The binder covers a surface of a bacterial polyketide cyclase where a helix lies beside several loops, with a hydrophobic patch bordered by charged side chains. All structures here are computed models, and the binding outcomes drawn from them are predictions rather than measurements.

Target sequence: MSRIIRRTFVAAPADLVWELLQDFAQWHPRLSIYSGGPEADADIVVSVQSQDDETRTLTYTMPEPPFPITNDRASVQVQAFSDTTCHVEWSAEFESDPGIIHLLEDQLGDDVFKLALDRLATAAHERQAADVAAAASASA

Starting 66-residue minibinder: GPLRDLEEFRREFTPEEIEEAAREFARALEEDPEEAISYFIRLFEVASFRVIRRFREVILAWPRSR

The predicted pose of the binder on its target:
Amino acid sequence: MSRIIRRTFVAAPADLVWELLQDFAQWHPRLSIYSGGPEADADIVVSVQSQDDETRTLTYTMPEPPFPITNDRASVQVQAFSDTTCHVEWSAEFESDPGIIHLLEDQLGDDVFKLALDRLATAAHERQAADVAAAASASA
Amino acid sequence: GPLRDLEEFRREFTPEEIEEAAREFARALEEDPEEAISYFIRLFEVASFRVIRRFREVILAWPRSR
Repeated sequence: MSRIIRRTFVAAPADLVWELLQDFAQWHPRLSIYSGGPEADADIVVSVQSQDDETRTLTYTMPEPPFPITNDRASVQVQAFSDTTCHVEWSAEFESDPGIIHLLEDQLGDDVFKLALDRLATAAHERQAADVAAAASASA
Repeated sequence: GPLRDLEEFRREFTPEEIEEAAREFARALEEDPEEAISYFIRLFEVASFRVIRRFREVILAWPRSR
């Protein structure tokens, strides 16, 4: 059993980030929770196992993973840090061939998971800034 | 090594082209598995899912105990 964990800081409220996570395709075009997303790749499908709004945790599997892995389970959690900031942790467990497992742990973690988290952090911050600007204009 | 530039995969490949690329990748995997796996992960950003899926099959079939 292998495990990947990556975490990033996000300059946006936890609830905003949790809302954005419902549409993976907007911040990672090669990954989608469902096949009907506007830029979803039809060959990448996730099966949501649970969604807990209280803990802001989404757990999923991939019936046909794009990577050479089996028995996968992944979770994404939004952890509030302040009223306007949070962290997002993306973790996965899986089986793979012992001969490549260390390469997969390093490469998937850095080039897929951390990259997707960084894109999410950027999108969330941009959305937060837009909301703040809109609120300021409405008050003027 | 025997691996073509990743940017070539941005265009649509025919089934025959996919099989030729998969044979190249299989040779690369045998020669330098570390480099080949790194290449495969980077392929995810550029290639169609048909190419990615075929390369995944090459990795799954690879005899790792040699």

Initially, the binder's helix 3 meets the target helix around Leu103 and Gln107, while its helices 3 and 4 both touch the target loop containing Pro66, Phe67 and Pro68. Every mutation is in the binder, and each mutant is built on and compared with the incumbent, the best design so far.

## Mutant 1

Combining I37T, S48G, R56N and R64S gives a large predicted loss of binding relative to the incumbent. No reliable pose emerges. The mutations alter Ile37, which lay against target Ile100 and Leu103; Arg56, which hydrogen-bonded to the target's Pro65 backbone; and Arg64, which paired with target Asp97. Ser48 made little contact. No single mutation can be blamed.

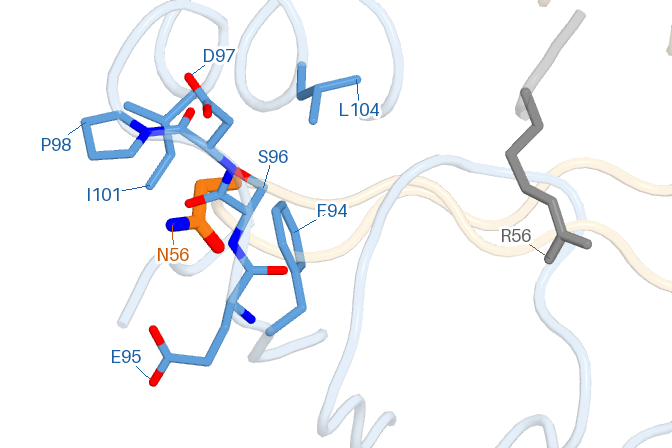
R56N laid onto the earlier pose near target Phe94, Asp97 and Leu104, with the old side chain gray, the new one orange and target residues blue. Throughout, dashed lines are the polar contacts of just the one model drawn; the text goes by what most predictions agree on, which may be fewer bonds.

## Mutant 2

On this prediction, E45S with R64P would leave binding about the same, so the incumbent stays. Glu45 only grazed target Asp111 and Leu115, and serine makes no lasting contact. Pro64 still touches target Asp97 without arginine's salt bridge, suggesting that this ion pair is dispensable.

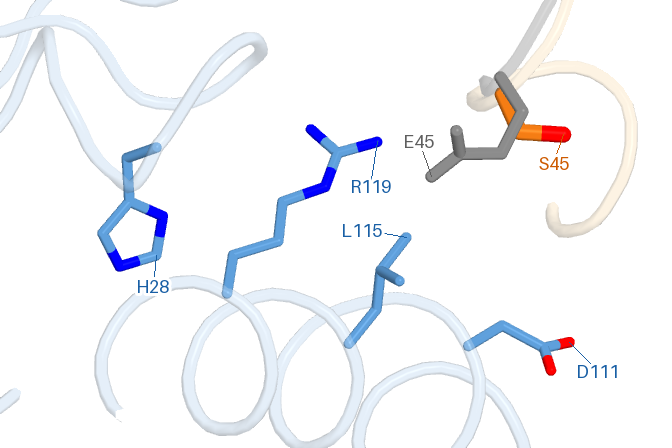
E45S beside target Asp111, Leu115 and Arg119.

## Mutant 3

R56Y is expected to make the binder stick much less tightly. The model finds no dependable pose. Arg56, in helix 4, lay along target Pro66, Phe67 and Pro68 while hydrogen-bonding to the Pro65 backbone. A rigid tyrosine ring probably cannot reproduce that combination of flexible reach and polar tip.

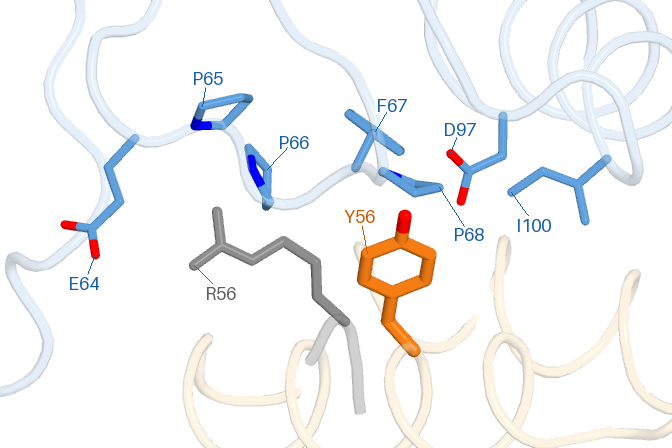
R56Y beside the target segment from Glu64 to Pro68.

## Mutant 4

For F49M with R50M, the computed result is a gain in binding, and this mutant becomes the incumbent. In helix 4, Phe49 touched target Asp41, Asp43, Ile44 and Pro66, whereas Met49 keeps only Asp43. Position 50 has no lasting contact either way, and binder Arg64 loses its pairing with target Asp97. The contacts do not explain the gain.

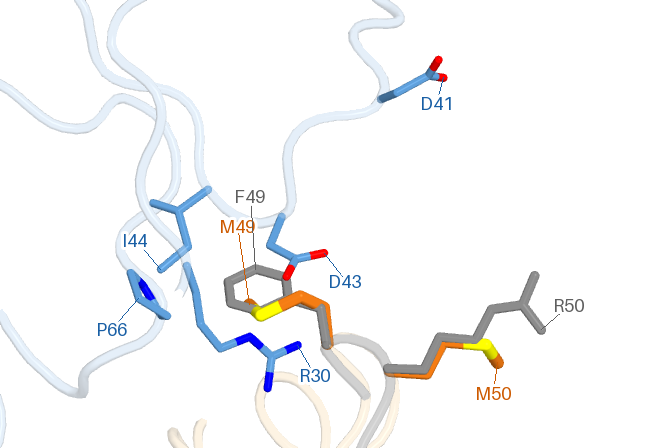
F49M and R50M near target Asp43, Ile44 and Pro66.

## Mutant 5

Together, R56A and R64K would weaken predicted binding and are discarded. The pose becomes uncertain. Arg64 was hardly touching target Asp97, but alanine cannot replace Arg56's packing or its hydrogen bonds to the target backbone at Pro65 and Phe67. Given R56Y, position 56 is the likelier cause.

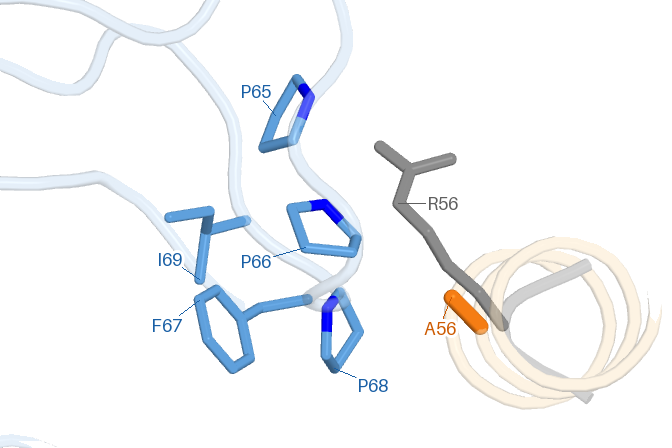
R56A beside target Pro65, Pro66, Phe67 and Pro68.

## Mutant 6

F44P and P63A make the modeled binder stick more tightly, and both are carried forward. Phe44, in helix 3, touched target Arg30, Ile44, Pro66 and Phe67; proline keeps only Pro66, while Ala63 newly reaches target Asp97. The pose shifts: binder Ile37 gains target Gln107, and binder Met49 and Arg56 reach target Glu64, the latter through a salt bridge. Binder Glu45 loses its salt bridge to target Arg119. The gain may come from this overall reseating.

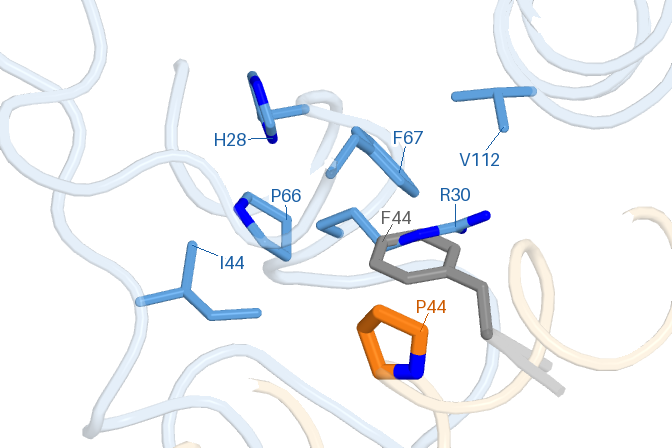
F44P near target Arg30, Ile44, Pro66 and Phe67.

## Mutant 7

With I52W, the prediction is a large loss of binding against the incumbent. Ile52 rested on target Pro66, and tryptophan adds Ile44 and Pro65. However, the pose moves and binder Met49 loses target Glu64 and Pro66. The bulky ring appears to win its contacts at its neighbor's expense.

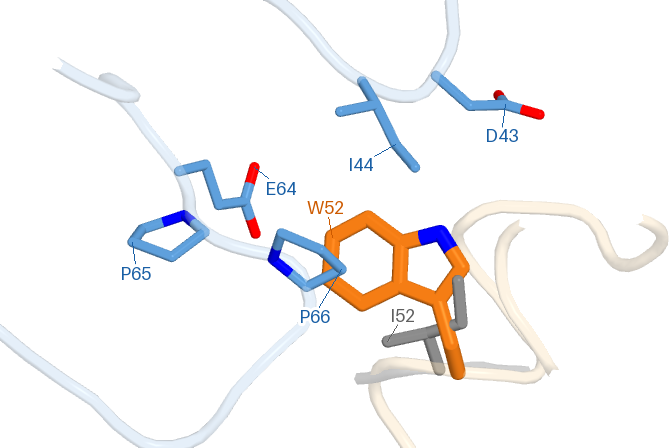
I52W near target Ile44, Pro65 and Pro66.

## Mutant 8

On this prediction, F9D would make binding weaker, so it is dropped. Neither residue at this helix 1 position holds a contact with the target, leaving the interface without an explanation. Replacing an aromatic ring with a charge may disturb the binder's own fold.

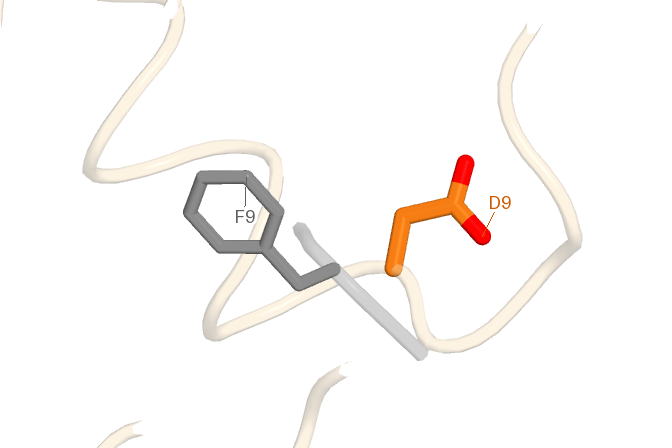
F9D, with the old binder laid onto the new pose and no target residue close enough to draw.

## Mutant 9

P33L with I41V is expected to loosen the binder's hold greatly, and the incumbent stands. No trustworthy pose remains. Both sit in helix 3, where Pro33 skimmed target Leu103 and Ile41 nestled against target Phe67, Gln107 and Leu108. Either an altered helix start or a smaller hydrophobic side chain could be responsible.

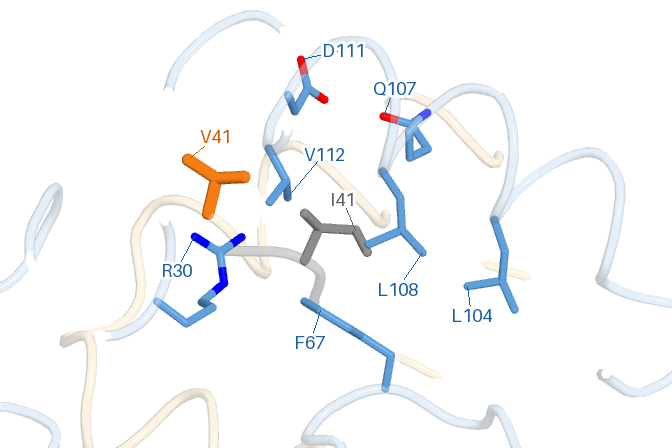
I41V laid onto the earlier pose near target Phe67, Gln107 and Leu108.

## Mutant 10

Testing E45F with I52L gives a large computed loss of binding. The complex cannot be placed with confidence. Glu45 lay at the fringe near target Arg30, and Ile52 sat on target Pro66. An aromatic ring at the polar rim or a differently branched residue against the proline might be at fault.

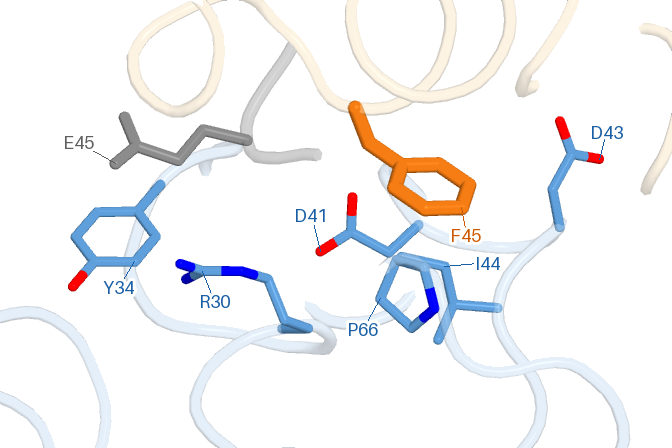
E45F laid onto the earlier pose near target Arg30, Asp43 and Ile44.

## Mutant 11

I37L, S38G, I52A and R53Y together would make predicted binding far weaker. Leu37 keeps target Leu103 but loses Gln107, and Ala52 no longer reaches target Pro66. Tyr53 trades a salt bridge with target Glu64 for a hydrogen bond to its backbone and contact with Pro66. Binder Arg56 also loses its Glu64 salt bridge. These losses seem to outweigh additions such as Gly38's backbone hydrogen bond to target Gln107.

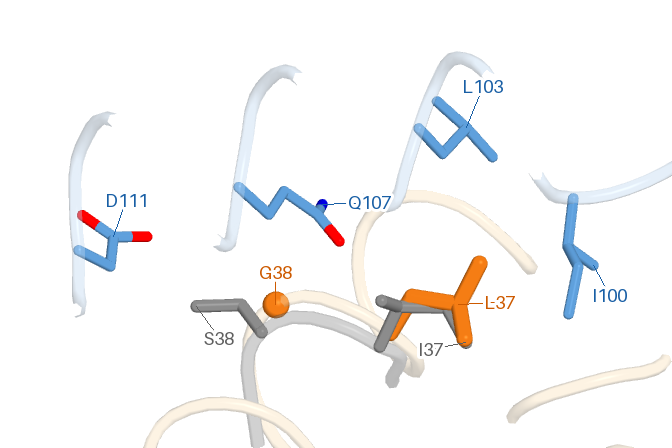
I37L and S38G beside target Leu103, Gln107 and Asp111.

## Mutant 12

I41V alone is modeled to make the binder stick more tightly, giving a new incumbent. Valine retains target Phe67, Gln107 and Leu108 and adds Val112, though a backbone hydrogen bond to Arg30 disappears. Binder Ser38, Arg42 and Pro44 gain contacts with target Gln107, Asp111 and Phe67, respectively, suggesting that the shorter side chain lets helix 3 settle closer. This also implicates P33L in mutant 9, which was built on the same design.

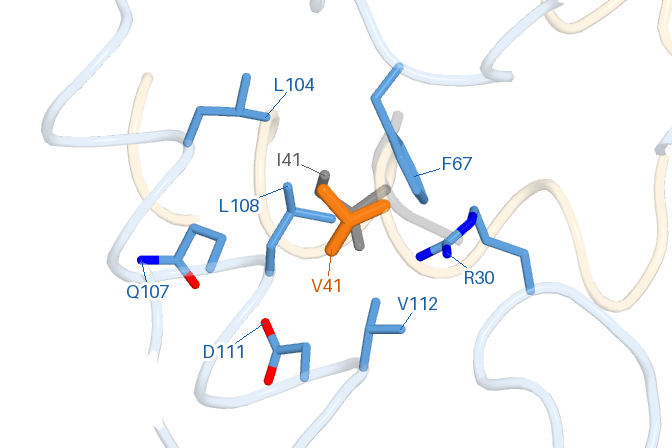
I41V among target Phe67, Gln107, Leu108 and Val112.

## Mutant 13

For E34K, E45Q, M50R and W62Y, the predicted result is a gain in binding, and all are kept. Lys34 rests on target Leu103, which glutamate only brushed, while Gln45 gives up a salt bridge to target Arg119. The restored Arg50 makes no lasting contact. Tyr62 keeps target Ile100 but releases Leu103, and neighboring Ala63 picks up target Asp97 and Gly99. A more positive binder may suit this acidic target, although no mutation is isolated.

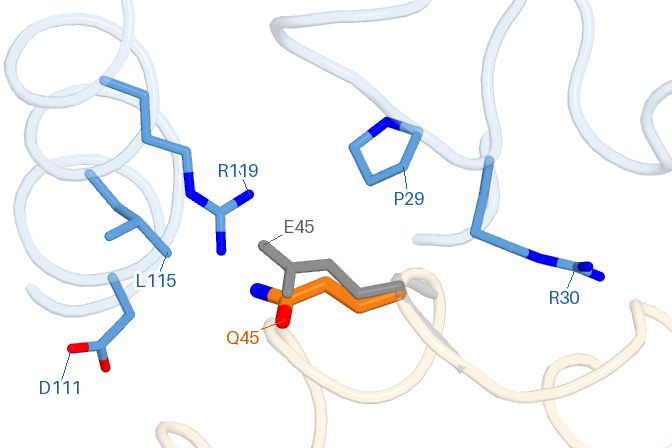
E45Q near target Arg30, Asp111, Leu115 and Arg119.

## Mutant 14

On this prediction, K34R with F40V would weaken binding, so neither is retained. Arg34 keeps target Leu103 and adds a salt bridge to Asp106. Valine at helix 3 position 40, however, loses the phenylalanine's contacts with target Phe67 and Pro68. The new ion pair apparently cannot compensate for the missing ring.

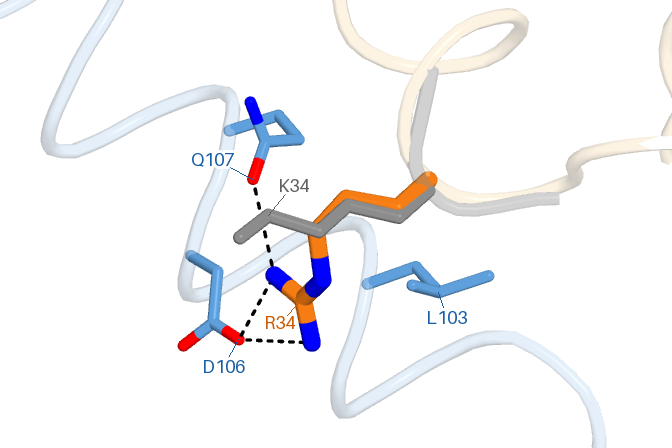
K34R beside target Leu103, Asp106 and Gln107.

## Mutant 15

F40W, M49E, I52K and R56M are expected to make the binder stick far less tightly. Trp40 adds target Leu104, but Glu49 and Lys52 both lose target Pro66, and Glu49 also leaves Asp43 and Glu64, plausibly through charge repulsion. Met56 still touches target Phe67 and Pro68 but forms neither of arginine's polar bonds. The pose shifts, and helix 3 sheds contacts with target Gln107.

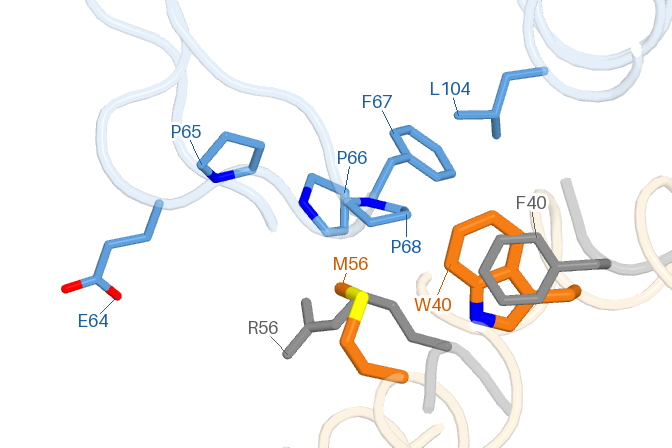
R56M and F40W near target Glu64, Phe67, Pro68 and Leu104.

## Mutant 16

The combination of K34S, V41W, P44V and Y62L yields a large computed loss of binding. Ser34 exchanges packing on target Leu103 for hydrogen bonds to Gln107, Val44 preserves proline's contacts, and Leu62 loses target Ile100. Trp41 reaches further, to target Pro68 and Leu104, but binder Phe40 and Ile37 lose those same partners. As with I52W, a large ring may be displacing its neighbors.

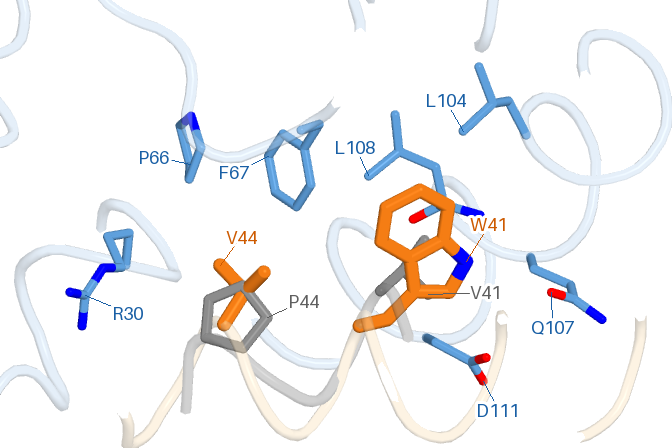
V41W and P44V near target Pro66, Phe67, Leu104 and Leu108.

## Mutant 17

I37N, S38A, Q45E and L60M would make predicted binding much weaker, and the incumbent remains. No convincing pose is found. Asparagine puts a polar group where Ile37 met target Leu103 and Leu104, and alanine removes the hydroxyl of Ser38, which hydrogen-bonded to target Asp111. Position 45 was peripheral, while Leu60 rested on target Pro68. The mutations' separate effects are unresolved.

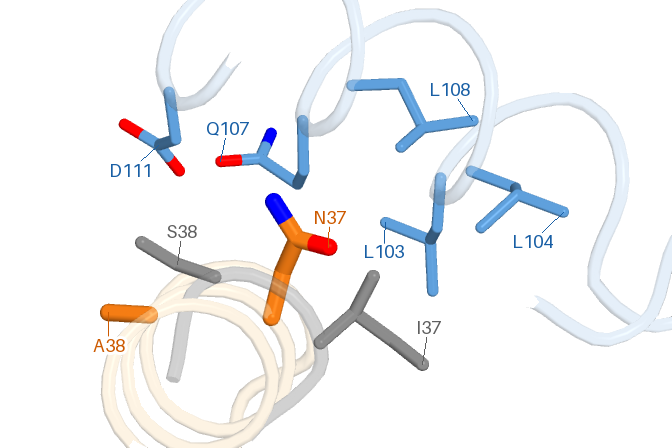
I37N and S38A laid onto the earlier pose near target Leu103, Gln107 and Asp111.

## Final design

The best design is mutant 13, which differs from the start by E34K, I41V, F44P, E45Q, F49M, W62Y and P63A. Its modeled interface is confident, and its predicted binding is far stronger than the starting binder's.

Final sequence: GPLRDLEEFRREFTPEEIEEAAREFARALEEDPKEAISYFVRLPQVASMRVIRRFREVILAYARSR

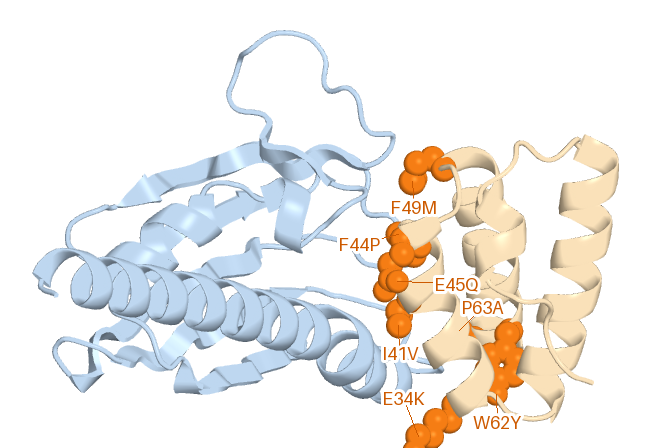
The whole final complex, with the target pale blue, the binder pale orange and side chains that differ from the start as orange spheres.

## What the target wants

The predictions favor closely fitted hydrophobic side chains on binder helix 3: Ile37 against target Leu103 and Leu104, an aromatic Phe40 over target Phe67 and Pro68, and a compact Val41 between target Phe67, Leu108 and Val112. Binder Pro44 meets the target loop, and Ser38 supplies a hydrogen bond to target Asp111.

On helix 4, they favor Arg56, which combines loop packing, a backbone hydrogen bond and, alongside Arg53, a salt bridge to target Glu64. Binder Met49 and Ile52 cover target Pro66, while Tyr62 and Ala63 meet target Ile100. The preferences at 41, 52 and 56 have support from single mutations; the rest are inferred from combinations and contacts.

The models argue against replacing binder Arg56, putting leucine in place of Pro33, introducing aspartate at position 9, or using tryptophan at 52 and probably 41. Salt bridges to target Asp97 and Arg119 appear expendable, and added contacts seem to bring little when they displace the packing of neighboring residues.